User: How can a small protein grip a site made largely of β-strands, where backbone groups need hydrogen-bond partners and greasy side chains lie among charged ones? The target is a phenazine biosynthesis-like protein from Alphaproteobacteria, possibly just one domain of it, and the binder has 67 residues.

Target: MRRDGDRLALRLPRLDPAPVDPPEGLGRALGAAPTKVLRAHYAPDEWDDVAVFATEDEVAALAPDFAALVRVGGGAGRSRGVICTAPAAKGGDFVSRYFAPAAGIDEDPFTGSAHGVLVPFWAARLGRDTLSARQISARGGAADCLLGDTVVTLTGRAVTYLRGEIEI

Starting binder: MKKRFRFEIFNFGQENPPEEPPEGAEKPLEELTELAVEKAENEDIPVGEERVYEYPAGIFLRILEIQ

Backbone model:
């Protein structure tokens, strides 16, 4: 078993986000106003909002009020979290940060499912189906992304904790 | 004919990922192992296909029906 992690490919659902009016209080809770907001639904009553910023530095500088962020709502369901994203300036194609204080994770180090939303968004804007992503959390994360028809394929570093077999 | 599944629990995407699960991860690993058994028992996963489930802090469960 490799101790420094192997690169693995993950196939995650593709979820094309759609523009929405910014939820009341989102910019105040994030500490900066996004240039646009989109929404992607994992289920009818569960979604992420996508807050788009002009620059990587704006995303890097975010210091959200997490208590306020928990109170930001929108629609007839529950926000899972907020994806904050911008074009990359320091390598790669785009950057992200993910905040989900209502789920008990103020900032997630790497959020795979968010890339099922981010990759179709950025692929359309950049005109490419192959993208390089960085999640600029404190730990940091990265993946090479491939847009598919129904899935996004992420290739990145992985560390296996447990393997098993089941027979039934 | 018996069904056979392979599963993995892993961390994905992080820079300098932890080599061991965080303290308390035994509960998440035990819960994820129980979930893997539940999915194998209750879901209709076609042979050769996999399902991936995401959990906080970059933890994933992957299940593949191999038979």
């Amino acid at each position: 078993m490799r101790r420094d992690g192997d690169r693995l490919a993950l196939r995650l659902p593709r979820l094309d986000p759609a523009p929405v009016d910014p939820p009341e209080g989102l910019g105040r809770a994030l500490g900066a106003a996004p240039t646009k907001v989109l929404r992607a639904h994992y289920a009818p009553d569960e979604w992420d909002d996508v807050a788009v910023f002009a620059t990587e530095d704006e995303v890097a500088a975010l210091a959200p009020d997490f208590a306020a962020l928990v109170r930001v709502g929108g629609g007839a369901g529950r926000s899972r979290g907020v994806i904050c994203t911008a074009p990359a300036a320091k390598g790669g194609d785009f950057v992200s940060r993910y905040f989900a204080p209502a789920a008990g994770i103020d900032e997630d180090p790497f959020t795979g499912s968010a890339h099922g939303v981010l990759v179709p968004f950025w692929a359309a804007r950049l005109g490419r189906d192959t993208l390089s992503a960085r999640q600029i959390s404190a730990r940091g994360g990265a993946a090479d992304c491939l847009l598919g028809d129904t899935v996004v394929t992420l290739t990145g570093r992985a560390v296996t904790y447990l393997r098993g077999e089941i027979e039934i | 004919m018996k069904k056979r599944f392979r599963f993995e629990i892993f961390n994905f995407g992080q820079e300098n990922p932890p080599e061991e699960p965080p303290e308390g991860a035994e509960k998440p690993l035990e819960e994820l192992t129980e979930l893997a058994v539940e999915k194998a028992e209750n879901e209709d996963i076609p042979v050769g296909e996999e399902r991936v489930y995401e959990y906080p802090a970059g933890i994933f469960l992957r299940i593949l029906e191999i038979q």

Advisor: The starting binder runs its first strand alongside the target's C-terminal strand, pairing backbones while side chains reach neighbouring surfaces. All structures and binding effects here are computed, not measured. Each variant is compared with the template, the best design so far.

User: Take Q14D with R62Y. Binder Gln14 rests against target Pro109 and Arg139, hydrogen-bonding to the latter, while binder Arg62 grazes target Leu8. Is this variant predicted to bind less well?

Advisor: No, about as well, so the template stays. Asp14 forms a salt bridge with target Arg139, and Tyr62 meets target Met1. The new charge pair may only offset the lost packing.

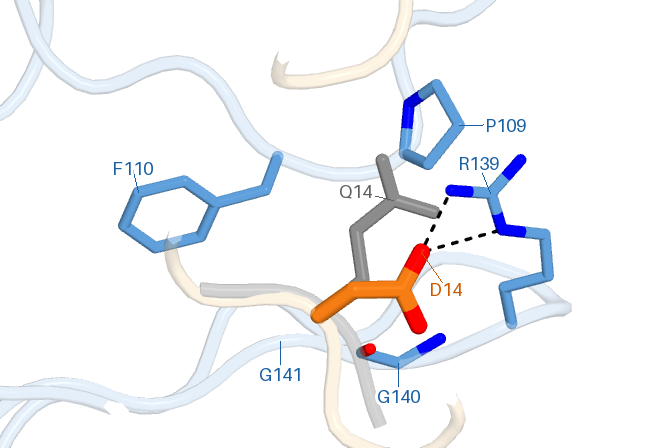
Q14D near target Pro109 and Arg139, with the old side chain gray, the new one orange and target residues blue. The close-ups each come from a single predicted structure, whose polar contacts are dashed; the text follows the consensus of the predictions, so the two can differ.

User: In E8K with F60K, binder Glu8 starts out salt-bridged to target Arg163, and binder Phe60 lies against target Leu10. Which way should affinity shift?

Advisor: Downward, in the prediction. Lys8 touches target Thr160 but sits near the like-charged Arg163. Lys60 bonds to target Asp108 and the Phe110 backbone, abandoning Leu10. Repulsion, lost hydrophobic contact or both could be responsible.

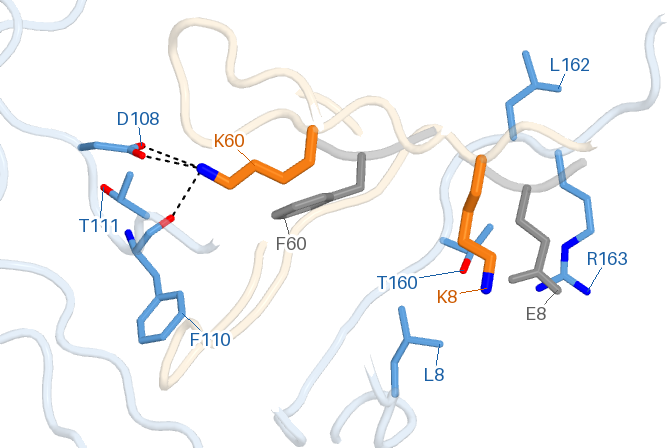
E8K and F60K with target Asp108, Phe110, Thr160 and Arg163.

User: Consider K2I with G13A. Binder Lys2 touches target Glu167 and Ile168, and binder Gly13 pairs with the backbone of target Ala142 and Arg157. Is this worth pursuing?

Advisor: Not for binding, which is predicted to be unchanged. Ile2 retains only Glu167. Ala13 keeps both backbone bonds and touches target Phe110, so a methyl group apparently fits here.

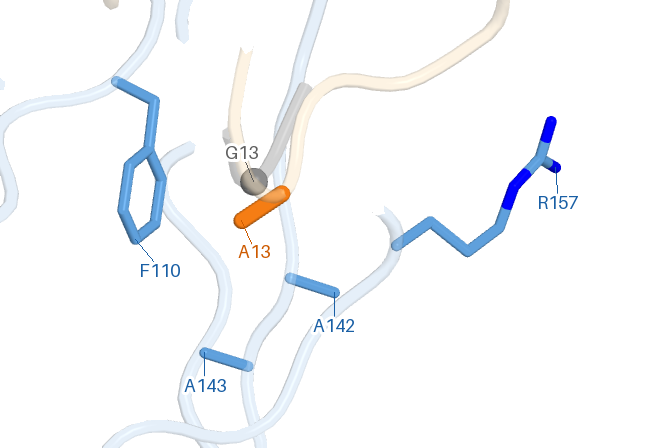
G13A beside target Phe110, Ala142 and Arg157.

User: What about F12Q with A40Y? Binder Phe12 nestles among target Leu8, Leu10, Phe110, Leu154, Thr155 and Gly156, and binder Ala40 touches target Ile166. Is weaker binding expected?

Advisor: Yes, far weaker. Gln12 hydrogen-bonds to the backbone of target Leu8 and Leu154 but loses Phe110, while Tyr40 contacts target Ile168. A polar amide probably suits this greasy pocket poorly, though the bulk at position 40 may contribute.

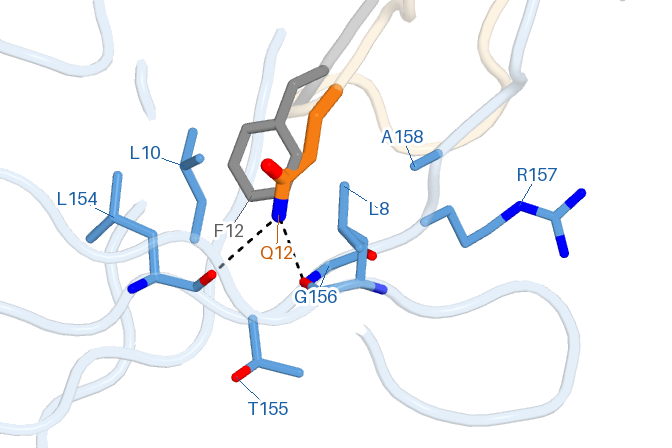
F12Q among target Leu8, Leu10, Leu154 and Ala158.

User: For N11L with E15Y, binder Asn11 pairs with the target's Val159 backbone and touches Tyr161. Binder Glu15 lies along target Gly140 and Gly141, backbone-bonded to Gly140. Where does affinity go?

Advisor: Probably neither up nor down. Leu11 and Tyr15 preserve those contacts, and Tyr15 adds target Ala142. Backbone bonds need no particular side chain, which may explain the tolerance.

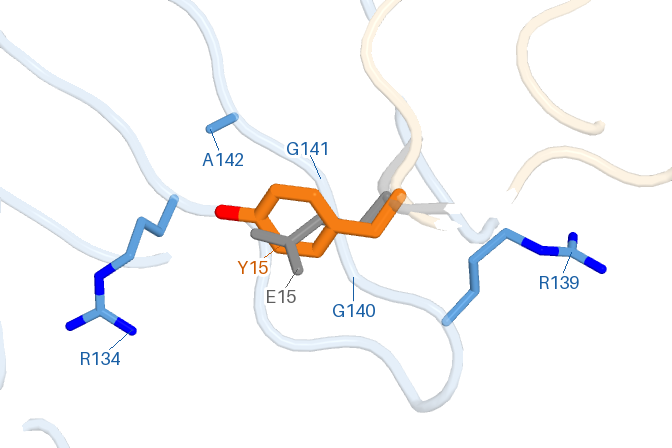
E15Y alongside target Gly140, Gly141 and Ala142.

User: Now E15Y, at that same glycine pair, comes with P56K. Binder Pro56 touches target Ile105. Does this merit pursuit?

Advisor: Not for binding; the prediction is level. Tyr15 again reaches target Ala142, while Lys56 keeps Ile105 and bonds to the target's Ala103 backbone. Both positions seem accommodating.

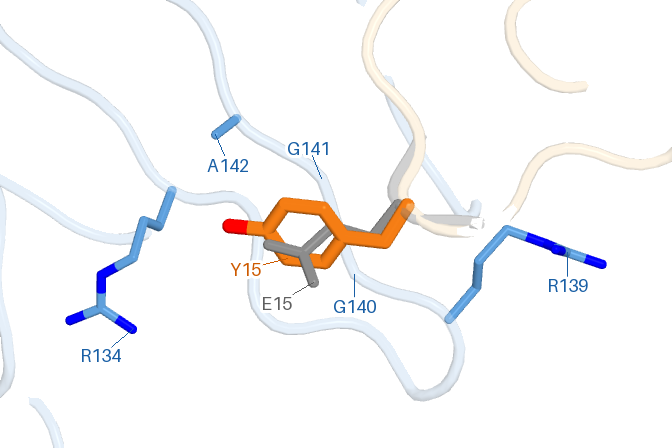
E15Y with target Arg139, Gly140, Gly141 and Ala142.

User: Try E8D with P21L. Binder Glu8 has its salt bridge to target Arg163, and binder Pro21 leans on target Tyr161. Does predicted binding suffer?

Advisor: No, it improves, and this variant becomes the template. The shorter Asp8 only brushes target Leu162 and Arg163, while Leu21 stays on Tyr161. Leucine may fit the ring better, but the contacts give no clear explanation, and neither substitution is isolated.

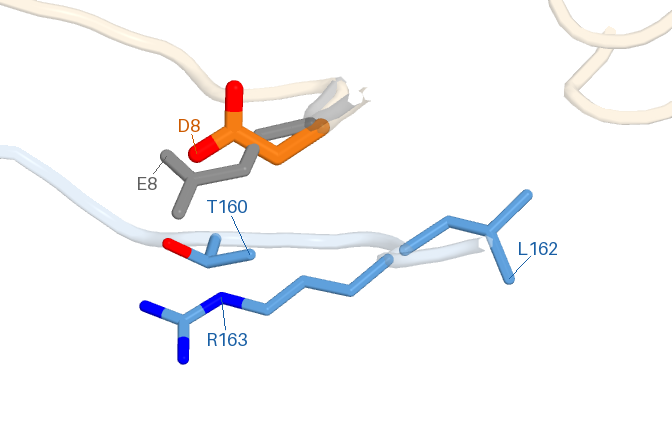
E8D near target Thr160, Leu162 and Arg163.

User: On that template come K3R and I59W. Binder Lys3 pairs with the target's Ile168 backbone, and binder Ile59 touches target Tyr161. Which direction does affinity take?

Advisor: Likely upward, and both substitutions join the template. Arg3 keeps the backbone bond, and Trp59 lies against Tyr161, now joined by binder Pro22. Binder Gln14 and Glu15 each lose a hydrogen bond, while binder Ala57 gains one to target Arg139. Broader cover of the tyrosine plausibly helps, though credit cannot be divided.

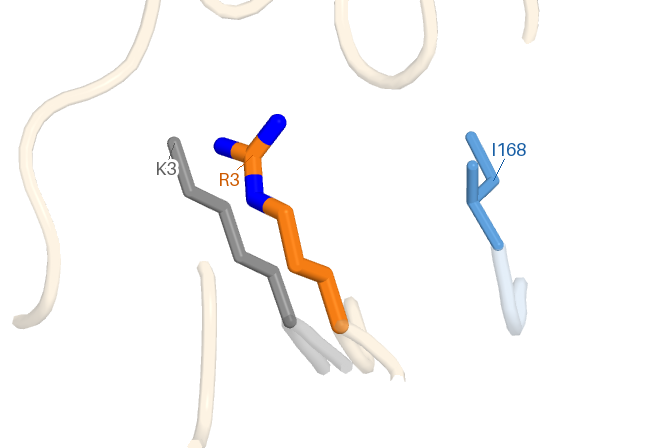
K3R beside target Ile168.

User: In F7Y with A36L, binder Phe7 lies over target Leu162, Gly164 and Ile166, backbone-paired with Gly164. Binder Ala36 scarcely reaches Ile166. Is this worth taking further?

Advisor: Not for binding, which is modelled as similar. Tyr7 keeps the pairing but trades Ile166 for target Arg163 and Glu165. Leu36 now touches Ile166 while binder Ala40 loses it, so the packing seems merely redistributed.

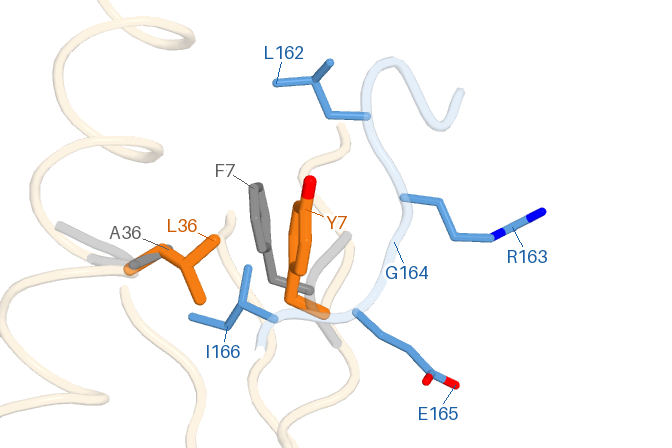
F7Y and A36L along target Leu162 through Ile166.

User: Take F10W with L29F. Binder Phe10 touches target Leu8 and Thr160, and binder Leu29 skims target Tyr161 and Leu162. Is the variant expected to bind less well?

Advisor: Yes, less well. Trp10 keeps the same partners, and Phe29 settles against Tyr161 and Leu162. The contacts don't explain the drop; crowding by either larger side chain is one possibility.

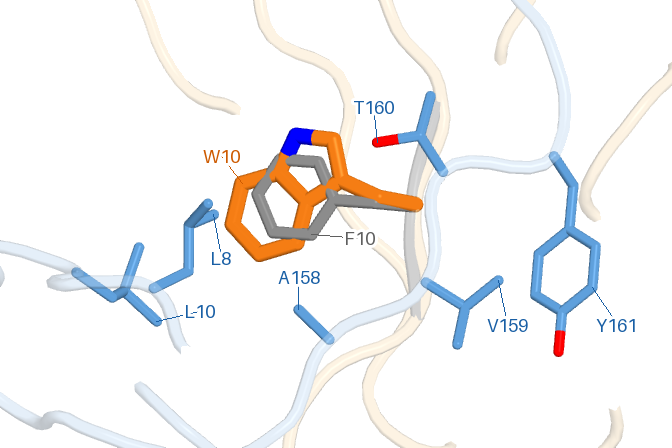
F10W near target Leu8, Leu10 and Thr160.

User: Consider F12Y with E54K. Binder Phe12 occupies the pocket around target Leu8, Leu10 and Phe110. Binder Glu54 hydrogen-bonds to the backbone of target Gly112 and Ser113, and to the serine itself. How should affinity move?

Advisor: Steeply downward, by prediction. Tyr12 stays in the pocket, bonding to the backbone of target Leu8, Leu154 and Gly156, while Lys54 finds no lasting partner. Glutamate probably suits the backbone NH groups at the start of that target helix, as lysine cannot. Burying a hydroxyl may also be costly, so either substitution could matter.

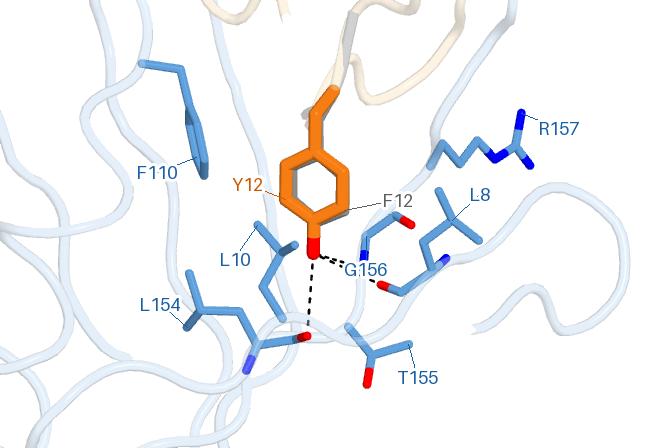
F12Y among target Leu8, Leu10, Phe110, Leu154 and Gly156.

User: What of R3K with E19P? Binder Arg3 pairs with the target's Ile168 backbone, and binder Glu19 has no consistent contact. Is it worth pursuing?

Advisor: Not for binding; no change is predicted. Lys3 keeps the pairing, and Pro19 just grazes target Met1. Lysine and arginine look interchangeable here, hinting that the earlier gain owes more to Trp59.

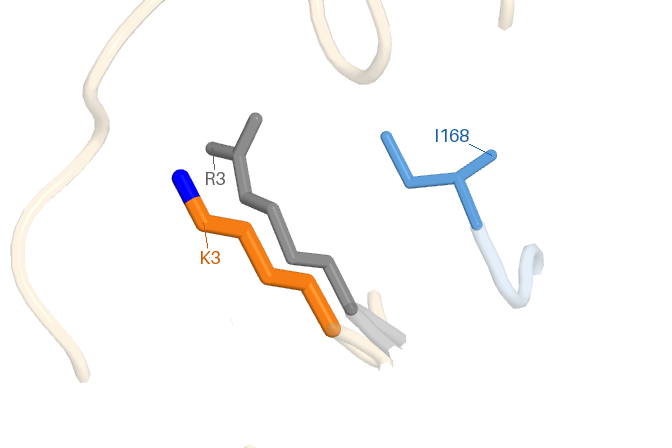
R3K beside target Ile168.

User: In R3V with D8T, binder Arg3 starts paired with target Ile168. In this template, binder Asp8 touches target Thr160 and salt-bridges to Arg163. Is predicted binding weaker?

Advisor: Yes, much weaker. The binder shifts: Val3 pairs with target Ile166, and binder Met1 takes over Ile168. Thr8 hydrogen-bonds to Thr160, without the salt bridge. This end of the strand slips two residues out of register, which likely drives the loss.

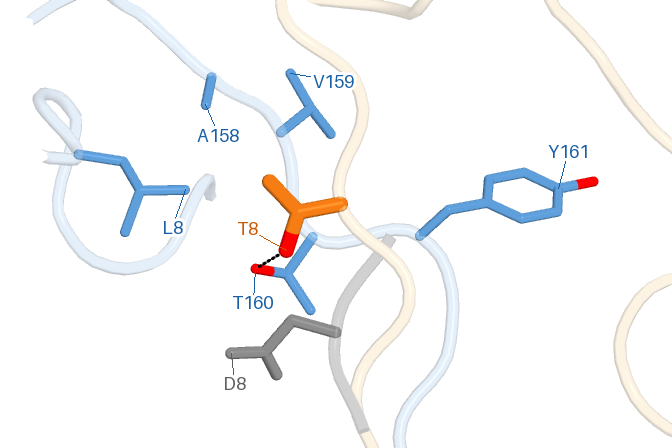
D8T near target Thr160 and Tyr161, with the template overlaid on the variant.

User: For R3I with Q14P, binder Arg3 again starts opposite target Ile168, and binder Gln14 rests on target Arg139. Which way does affinity go?

Advisor: Far downward, in the model. Ile3 pairs with target Ile166 in the same slip, and Pro14 loses steady contact. Perhaps a branched hydrophobic residue at position 3 prefers the greasy site held by binder Phe5, though proline could also disturb its loop.

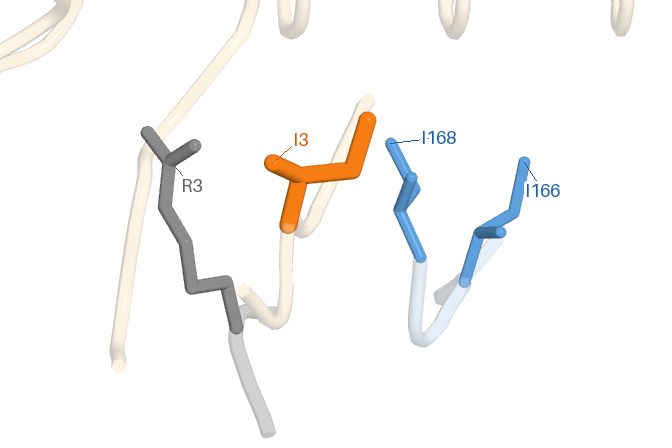
R3I with target Ile166 and Ile168, the template overlaid on the variant.

User: Try D8F with E19D. Binder Asp8 contacts target Thr160 and Arg163, while binder Glu19 has no regular partner. Does this deserve pursuit?

Advisor: Not for binding, which is computed to be about equal. Phe8 lies against Thr160 and Arg163, and Asp19 salt-bridges to target Arg2. The charge pair at position 8 appears dispensable, at least with these replacement contacts.

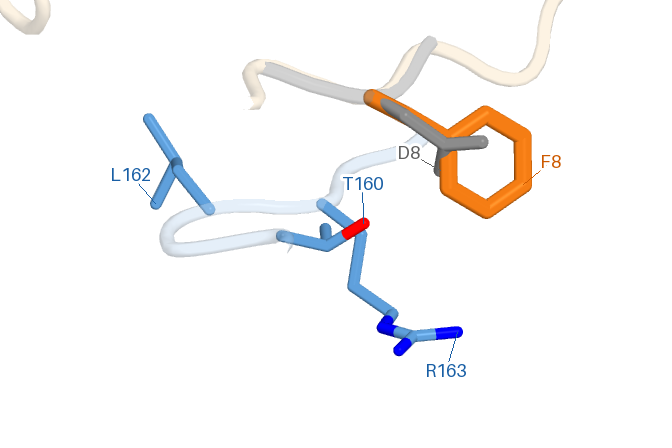
D8F near target Thr160, Leu162 and Arg163.

User: Take R3V with R62E. Binder Arg3 pairs with target Ile168, and binder Arg62 lightly touches target Leu8. Is this predicted to bind less well?

Advisor: Yes, far less well. Val3 again moves to target Ile166, binder Arg4 loses its salt bridge to target Glu165, and Glu62 meets target Met1. The slip recurs with different accompanying substitutions, implicating valine or isoleucine at position 3, although neither appears alone.

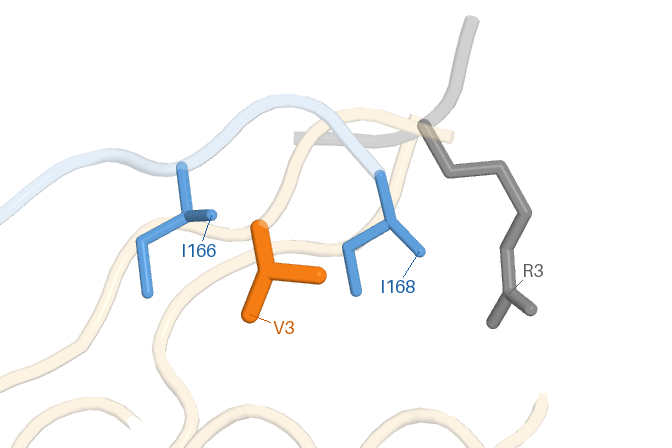
R3V with target Ile166 and Ile168, the template overlaid on the variant.

User: Which design comes out best, and what does this target want?

Advisor: The best carries K3R, E8D, P21L and I59W, and is predicted to bind better than the start, with a confidently modelled interface.

Best design: MKRRFRFDIFNFGQENPPEELPEGAEKPLEELTELAVEKAENEDIPVGEERVYEYPAGWFLRILEIQ

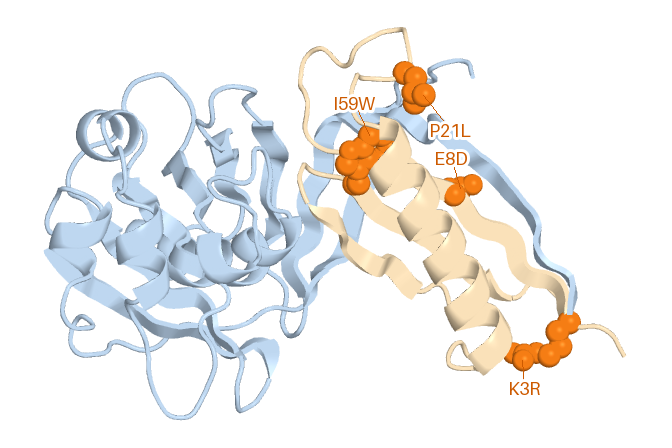
The whole final complex, with the target pale blue, the binder pale orange and side chains that differ from the start as orange spheres.

The predictions favor a binder strand held in register from position 3 to 13, with lysine or arginine at 3 and hydrophobic Phe5, Phe7 and Ile9 covering target Ile168, Ile166 and Leu162. They favor keeping binder Phe12 in its greasy pocket, Phe10 and Phe60 on target Leu8 and Leu10, and Glu54 at the start of the target helix. Binder Leu21 and Trp59 supply hydrophobic cover for target Tyr161. Binder positions 11, 15, 19 and 56 look tolerant, and position 8 accepts an acid or phenylalanine.

The clearest predicted hazard is valine or isoleucine at binder position 3. Polar groups at 12, lysine at 8, 54 or 60, and extra bulk at 10, 29 or 40 also accompany predicted losses, though each shares the blame with a second substitution.